# Mutating a minibinder against MraZ

The target is the transcriptional regulator MraZ from Bacteroidota.

Target sequence: MVQLLGEFDCKLDTKGRMMVPSNLKKQLPNVEQEGLVINRGFEKHLVIYPKKVWEGIVEELSKLNQYEKKTREFIRFFTRGATELTLDASGRVNLPKSLLEFAGIDGEVILSCQFDKIELWSKTAYDNLLDSEPEDFANLAEEVMGNKNRGEDGK

Starting binder sequence: GLRERMERRFRRLEALFLRAKARGDTPLARMAAAEMFRLLQRYARRAFGGQEKGYIAERFFDEFLEALEAGDIDRQLEVIREVLRRLLS

Co-folded model of the target and the binder:
């Protein structure tokens, strides 16, 4: 999977549809055939996964220890909320209203690519998040990635 | 302000990029480059939304993406610095 690049300013139409930015779509060459999955994020935002990425997540979830009640509850919650998205002929996707309400999205959306997935935030929430971000985020990233005594495990 | 915060974050990411490059840590260098480009997109949008400058990063998107896909570390930074230069001009 190629790591997805970029942030994009998008708008919803009155029916909750969003045009997939051309610079994002070109990074997803099979998206029209394979599709996308959208779900809740762990904060007040949404996450879009390319279908194959989502299928990999579901496969990994199937391997967790389901004797743990918390594990079963998490899997149920996580998978039940997911919704498939299909691009229409104009290159738009229809975002489910319940997910938009969850994330507080009512018109302007920021798409922020994170590795192999895309976060969707209301523009207001995203700008507020940016204003409150720790100043030394680059040092944090180096500590996480730079702990290479383990050698890029899993990546 | 907005510009000063962007410039501080940019310098830190650039330093991370250069350290990663010096160590041959290509994944870390690529991540830092992608974050620098994303940072400039954010700044352009917030500082110049609706103006021509607000779209400067988009004008360089294909070139940057090609540099990332090619693993051309020097070109990645070159494009990023050019975008920054245009945003600050």

All structures and binding effects described here are computed predictions, not measurements.

## D25Q

The D25Q mutant is predicted to bind worse than the starting design. Asp25 sits in a binder loop with no consistent target contact, and the glutamine version cannot be placed reliably on MraZ, so the contacts do not explain the result. Asp25 stays.

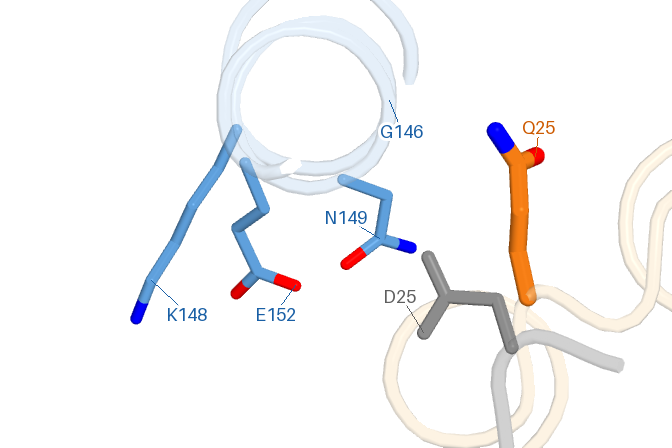
D25Q, with the old side chain in gray, the new one in orange, and target residues Gly146, Lys148, Asn149 and Glu152 in blue. These views use one predicted model apiece and draw its polar contacts as dashes; the text counts only contacts that most of the models share.

## R38K

R38K, in the binder's second helix, is expected to make a much stronger binder. Arginine lies against target Glu7 and hydrogen bonds to the backbone of target Cys113. Lysine keeps that bond and settles against target Gly6. Both are positive, so the likely difference is shape: a small amino tip may fit beside these target strands better than a broad guanidinium group. This mutant becomes the best design so far.

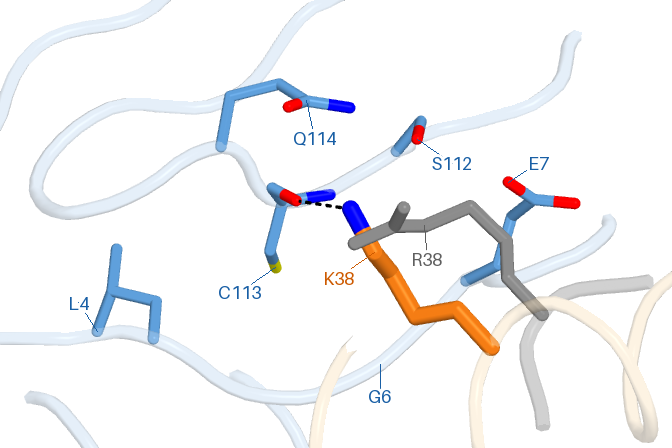
R38K beside target Gly6, Glu7, Ser112 and Cys113.

## L68A

The calculation favors L68A, in the third helix. Leucine rests against target Leu5, which alanine only grazes, and binder Arg5 and Arg46 lose their salt bridges to target Asp131 and Asp127, respectively. These losses do not explain a gain, though the smaller side chain might let the helix sit more comfortably. Ala68 is carried forward with Lys38.

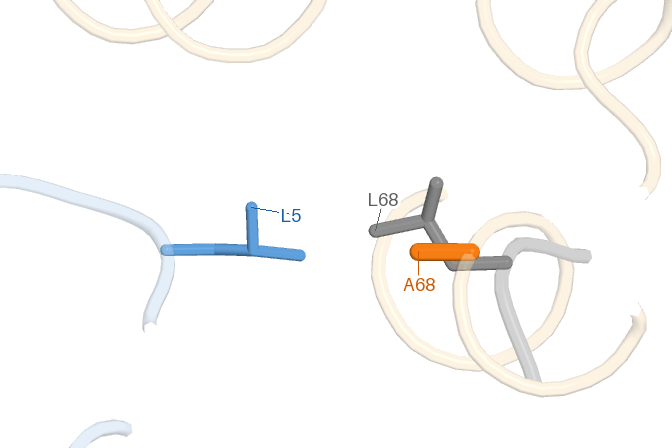
L68A next to target Leu5.

## M31W

M31W leaves predicted binding about the same. Methionine, in the second helix, contacts target Phe115, while the larger tryptophan also reaches target Phe137, Ala141 and Met145. An aromatic ring is a reasonable match for this hydrophobic patch, but the wider coverage brings no clear benefit here, and the mutant is set aside.

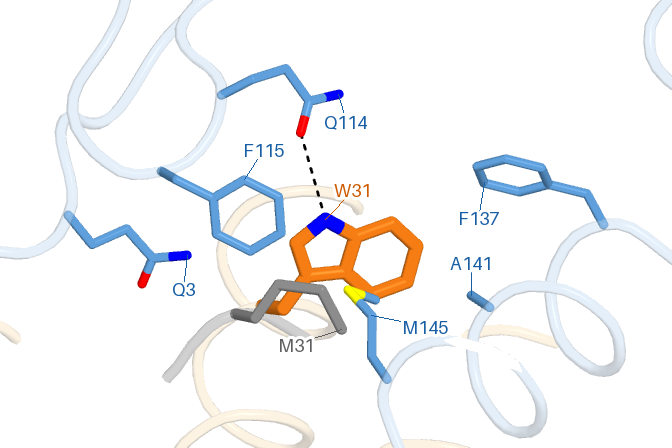
M31W among target Phe115, Phe137, Ala141 and Met145.

## E69R

The charge reversal E69R is predicted to be harmless, with no real gain. Glu69, in the third helix, has no lasting partner, whereas arginine hydrogen bonds to the backbone of target Lys26. Among other shifts, binder Arg45 loses its salt bridge to target Asp127, so gains and losses may cancel. Glu69 remains.

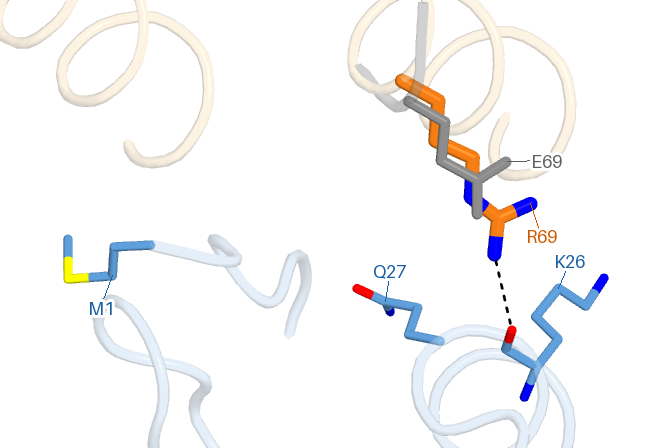
E69R with target Met1, Lys26 and Gln27.

## D62Y

With D62Y, the design is expected to be a weaker binder. Asp62, in the third helix, forms a salt bridge with target Lys26, and the neutral tyrosine makes only glancing contact with that lysine. Charge seems to matter more than bulk here, and the aspartate is kept.

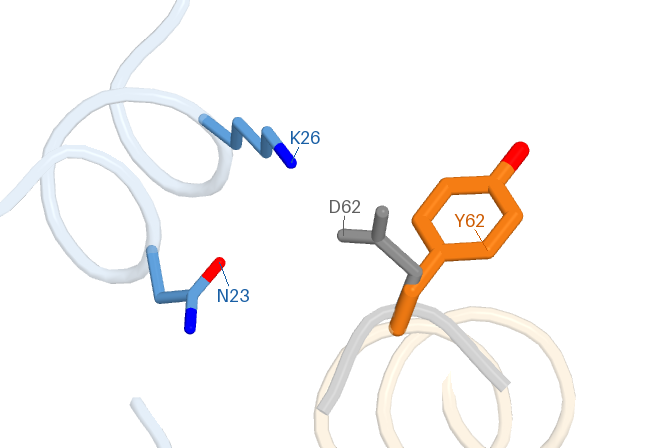
D62Y near target Asn23 and Lys26.

## R46K

R46K makes little difference to predicted binding. In the best design so far, this second-helix arginine forms a salt bridge with target Asp131. Lysine gives that up and only brushes target Asp127, though it keeps a positive charge near these acidic residues, which may be enough. The mutant is not adopted.

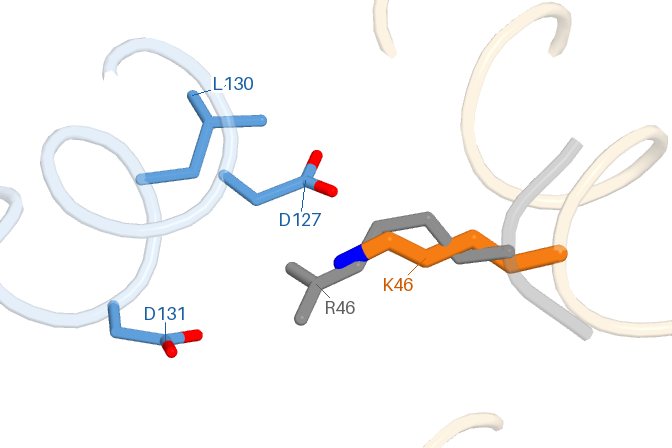
R46K alongside target Asp127, Leu130 and Asp131.

## K38R and A68G

Together, K38R and A68G are strongly disfavored by the calculation. Arginine contacts the same target residues as lysine: Gly6, Glu7 and the Cys113 backbone. Glycine loses alanine's faint contact with target Leu5 and may loosen the third helix. The earlier single mutation at position 38 suggests that arginine bears some of the cost, but glycine's share is unknown. Neither is kept.

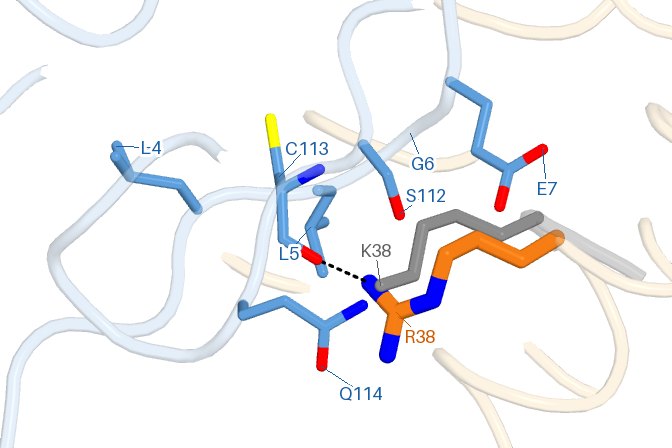
K38R with target Leu5, Gly6, Glu7 and Cys113.

## L65S

L65S is predicted to be harmful. Leu65, in the third helix, lies against target Lys26 and Gln27, while serine leaves both and just grazes target Leu5. Even polar side chains have carbon stems that a leucine can cover, and serine is probably too short and polar for the job. Leu65 stays.

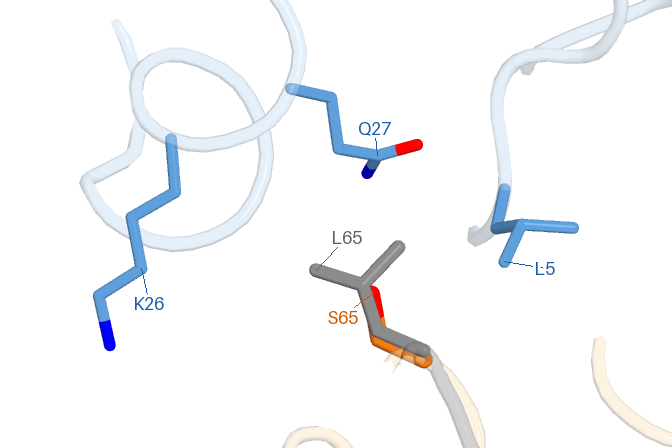
L65S near target Leu5, Lys26 and Gln27.

## E35K and F61L

The mutant carrying E35K and F61L is predicted to bind far worse. Beforehand, Glu35 in the second helix touches target Phe137, and Phe61 in the third nestles among target Leu5, Phe8, Asn23 and Gln27. The mutant's placement is too uncertain to read new contacts from. The charge reversal, the loss of the ring or both could be responsible, and the pair is dropped.

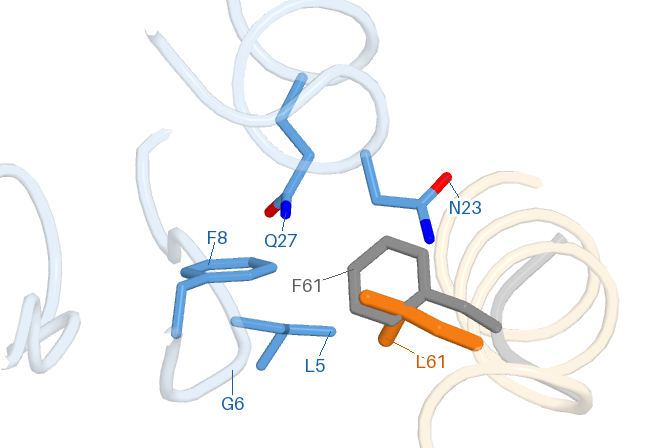
F61L amid target Leu5, Phe8, Asn23 and Gln27.

## R23E and K38R

Combining R23E with K38R is expected to give a much weaker binder. Binder position 23, in the first helix, has no stable contact in either version, and Arg38 keeps lysine's partners, so the contacts offer little explanation. The result fits a preference for lysine at 38, although an extra negative charge near an acidic stretch of the target could also hurt. The best design so far is unchanged.

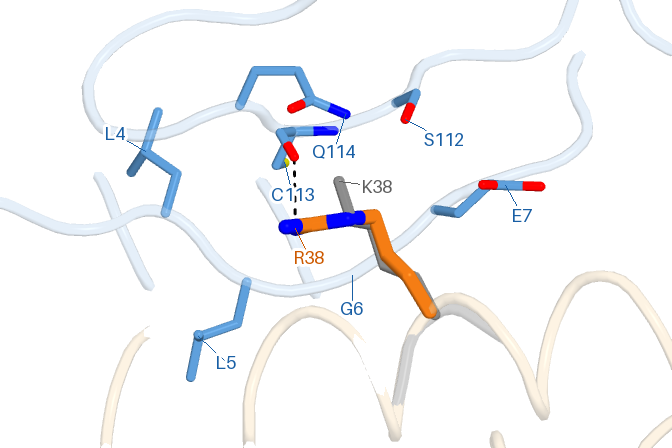
K38R beside target Gly6, Glu7, Cys113 and Gln114.

## M31W and R46K

Made together, M31W and R46K are predicted to be helpful. Trp31 keeps methionine's contact with target Phe115 and adds target Ala141 and Met145. Lys46 forms a salt bridge with target Asp127, replacing arginine's bridge to Asp131. Elsewhere, binder Arg45 loses its own bridge to Asp127, while binder Arg9 gains contacts with target Leu130 and Phe137.

Each mutation was neutral alone, so the credit belongs to the pair, perhaps because small benefits add up. Both join Lys38 and Ala68 in the best design so far.

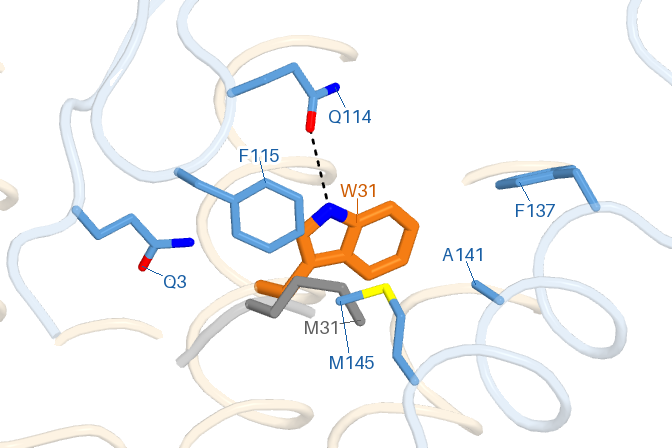
M31W facing target Phe115, Ala141 and Met145.

## K46D and F61Q

The calculation heavily disfavors K46D with F61Q. Asp46 loses the salt bridge to target Asp127, whose charge it now shares. Gln61 touches target Asn23 and hydrogen bonds to its backbone, but gives up phenylalanine's contacts with target Leu5, Gly6, Phe8 and Gln27. Either loss could be costly, and this mutant cannot separate them. Lys46 and Phe61 remain.

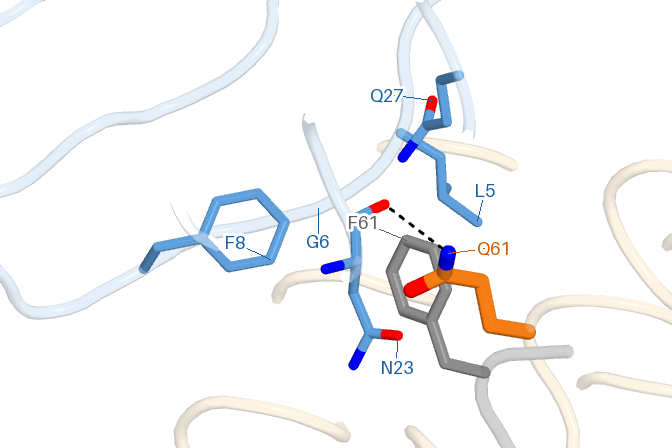
F61Q among target Leu5, Gly6, Phe8, Asn23 and Gln27.

## R12H

R12H, in the first helix, is predicted to be neutral. Histidine no longer leans against target Glu135 as arginine does, but it preserves the hydrogen bond to that residue's backbone, which may be the more useful interaction. With nothing gained, Arg12 stays.

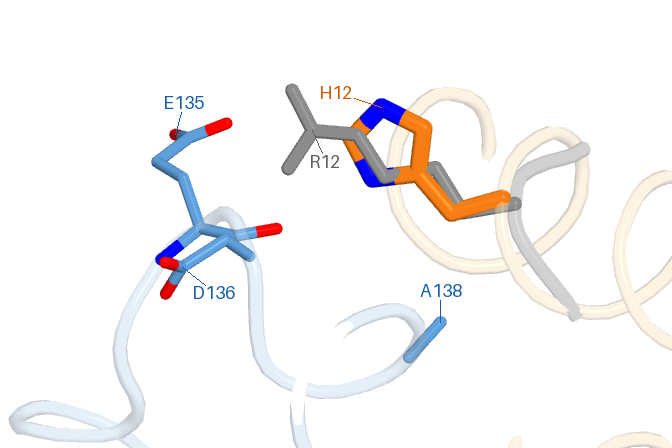
R12H near target Glu135, Asp136 and Ala138.

## E35D and D62N

The mutant with E35D and D62N is predicted to bind worse. In the best design so far, Glu35 hydrogen bonds to target Gln114, which the shorter aspartate apparently cannot reach. Asn62 still hydrogen bonds to target Lys26 but lacks the charge for a salt bridge. Either conservative change could account for the decline, and neither is carried forward.

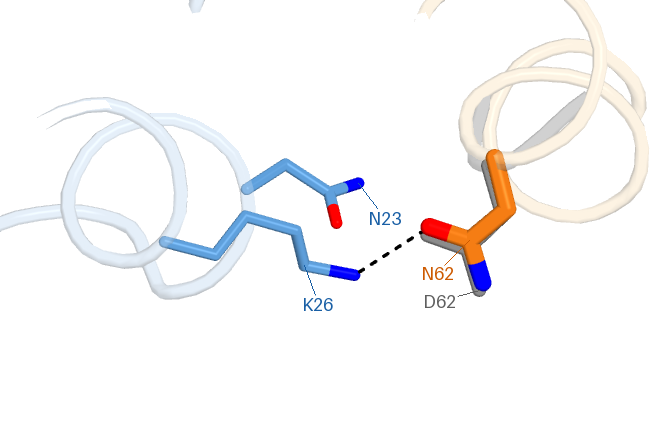
D62N beside target Asn23 and Lys26.

## K38T

K38T is predicted to be very harmful. Lysine runs along target Gly6 and Glu7 and, in this design, hydrogen bonds to both target Ser112 and the Cys113 backbone. Threonine retains only the Glu7 contact. Taken with the arginine results, this suggests a site that needs both reach and a compact hydrogen-bonding tip. Lys38 is kept.

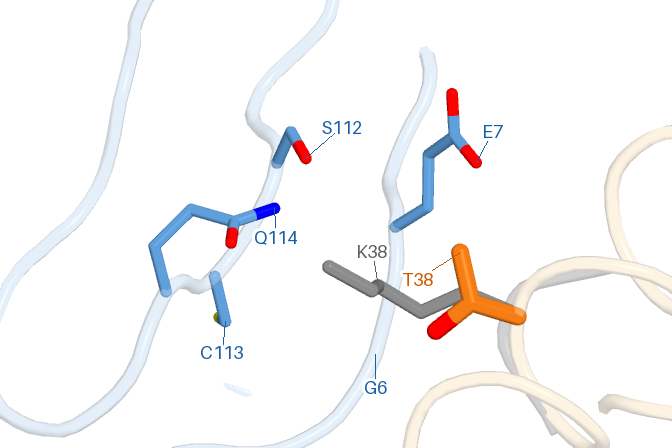
K38T with target Gly6, Glu7, Ser112 and Cys113.

## R9Y

R9Y, in the first helix, is disfavored by the calculation. Like arginine, tyrosine lies against target Glu133 and Phe137, but it makes neither the salt bridge to Glu133 nor the hydrogen bond to the backbone of target Leu130. Covering this surface seems insufficient without those polar interactions, so Arg9 stays.

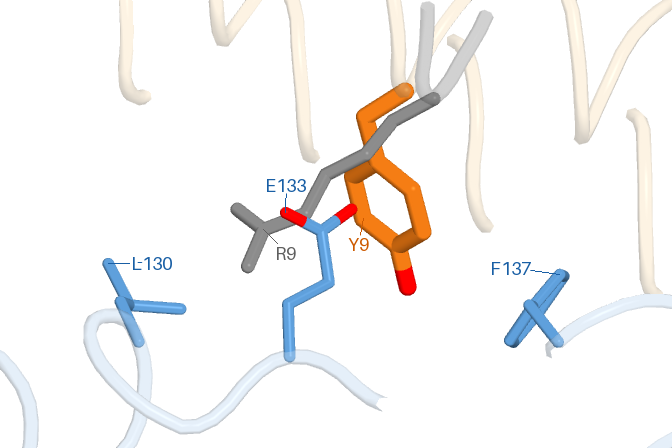
R9Y alongside target Leu130, Glu133 and Phe137.

## R9W and Q41V

With R9W and Q41V, the design is expected to be a far weaker binder. Trp9 touches target Glu133, Pro134 and Phe137 and hydrogen bonds to the Pro134 backbone, but loses arginine's salt bridge and its bond to target Leu130. In the second helix, Gln41 lies along target Gly6 and Glu7 and bonds to the Glu7 backbone, whereas valine hardly reaches Glu7.

The binder also shifts on the target, and its Arg12 lets go of target Glu135. Both mutations may contribute, and neither is kept.

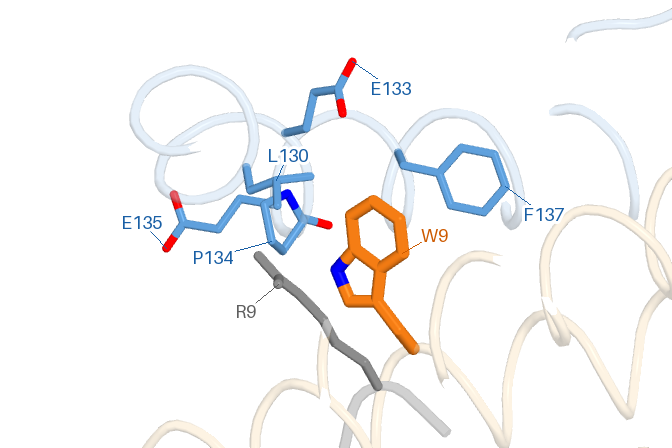
R9W with target Leu130, Glu133, Pro134 and Phe137.

## The resulting design

The best design overall carries M31W, R38K, R46K and L68A, and is predicted to bind far better than the start.

Final binder sequence: GLRERMERRFRRLEALFLRAKARGDTPLARWAAAEMFKLLQRYARKAFGGQEKGYIAERFFDEFLEAAEAGDIDRQLEVIREVLRRLLS

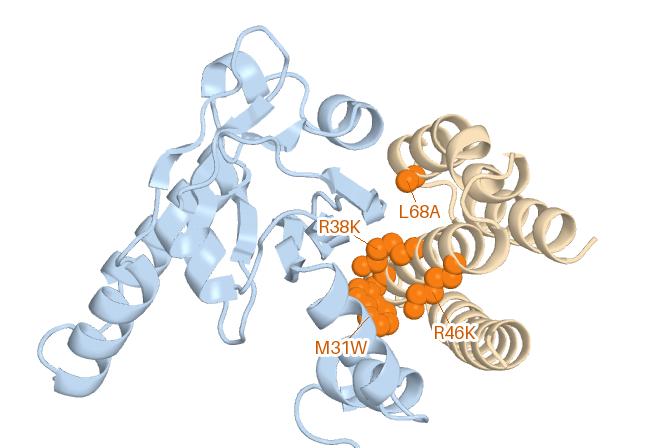
The final complex, with MraZ in pale blue, the binder in pale orange, and the M31W, R38K, R46K and L68A side chains as orange spheres.

## What MraZ wants from a binder

The predictions most clearly favor lysine at binder position 38, reaching past target Gly6 and Glu7 to Ser112 and Cys113. Both the broader arginine and the shorter threonine fare much worse. Along the same helix, binder Gln41, Arg42 and Arg45 gather around target Glu7, though none was mutated alone. Tryptophan at 31, over target Phe115, Ala141 and Met145, is favored in combination with lysine at 46, opposite target Asp127.

The first helix offers arginines to an acidic stretch of the target. Binder Arg9, paired with target Glu133, is preferred to tyrosine, while position 12 tolerates a histidine that keeps the backbone hydrogen bond. On the third helix, the predictions favor a negative charge at 62 for target Lys26, leucine over serine at 65, and alanine over leucine at 68. Binder Phe61, set among target Leu5, Phe8, Asn23 and Gln27, looks worth preserving, although it was replaced only in double mutants.

Overall, the calculation argues against trading salt bridges for aromatic bulk, or shortening side chains that reach the target's backbone. Extra contacts alone do not ensure better predicted binding.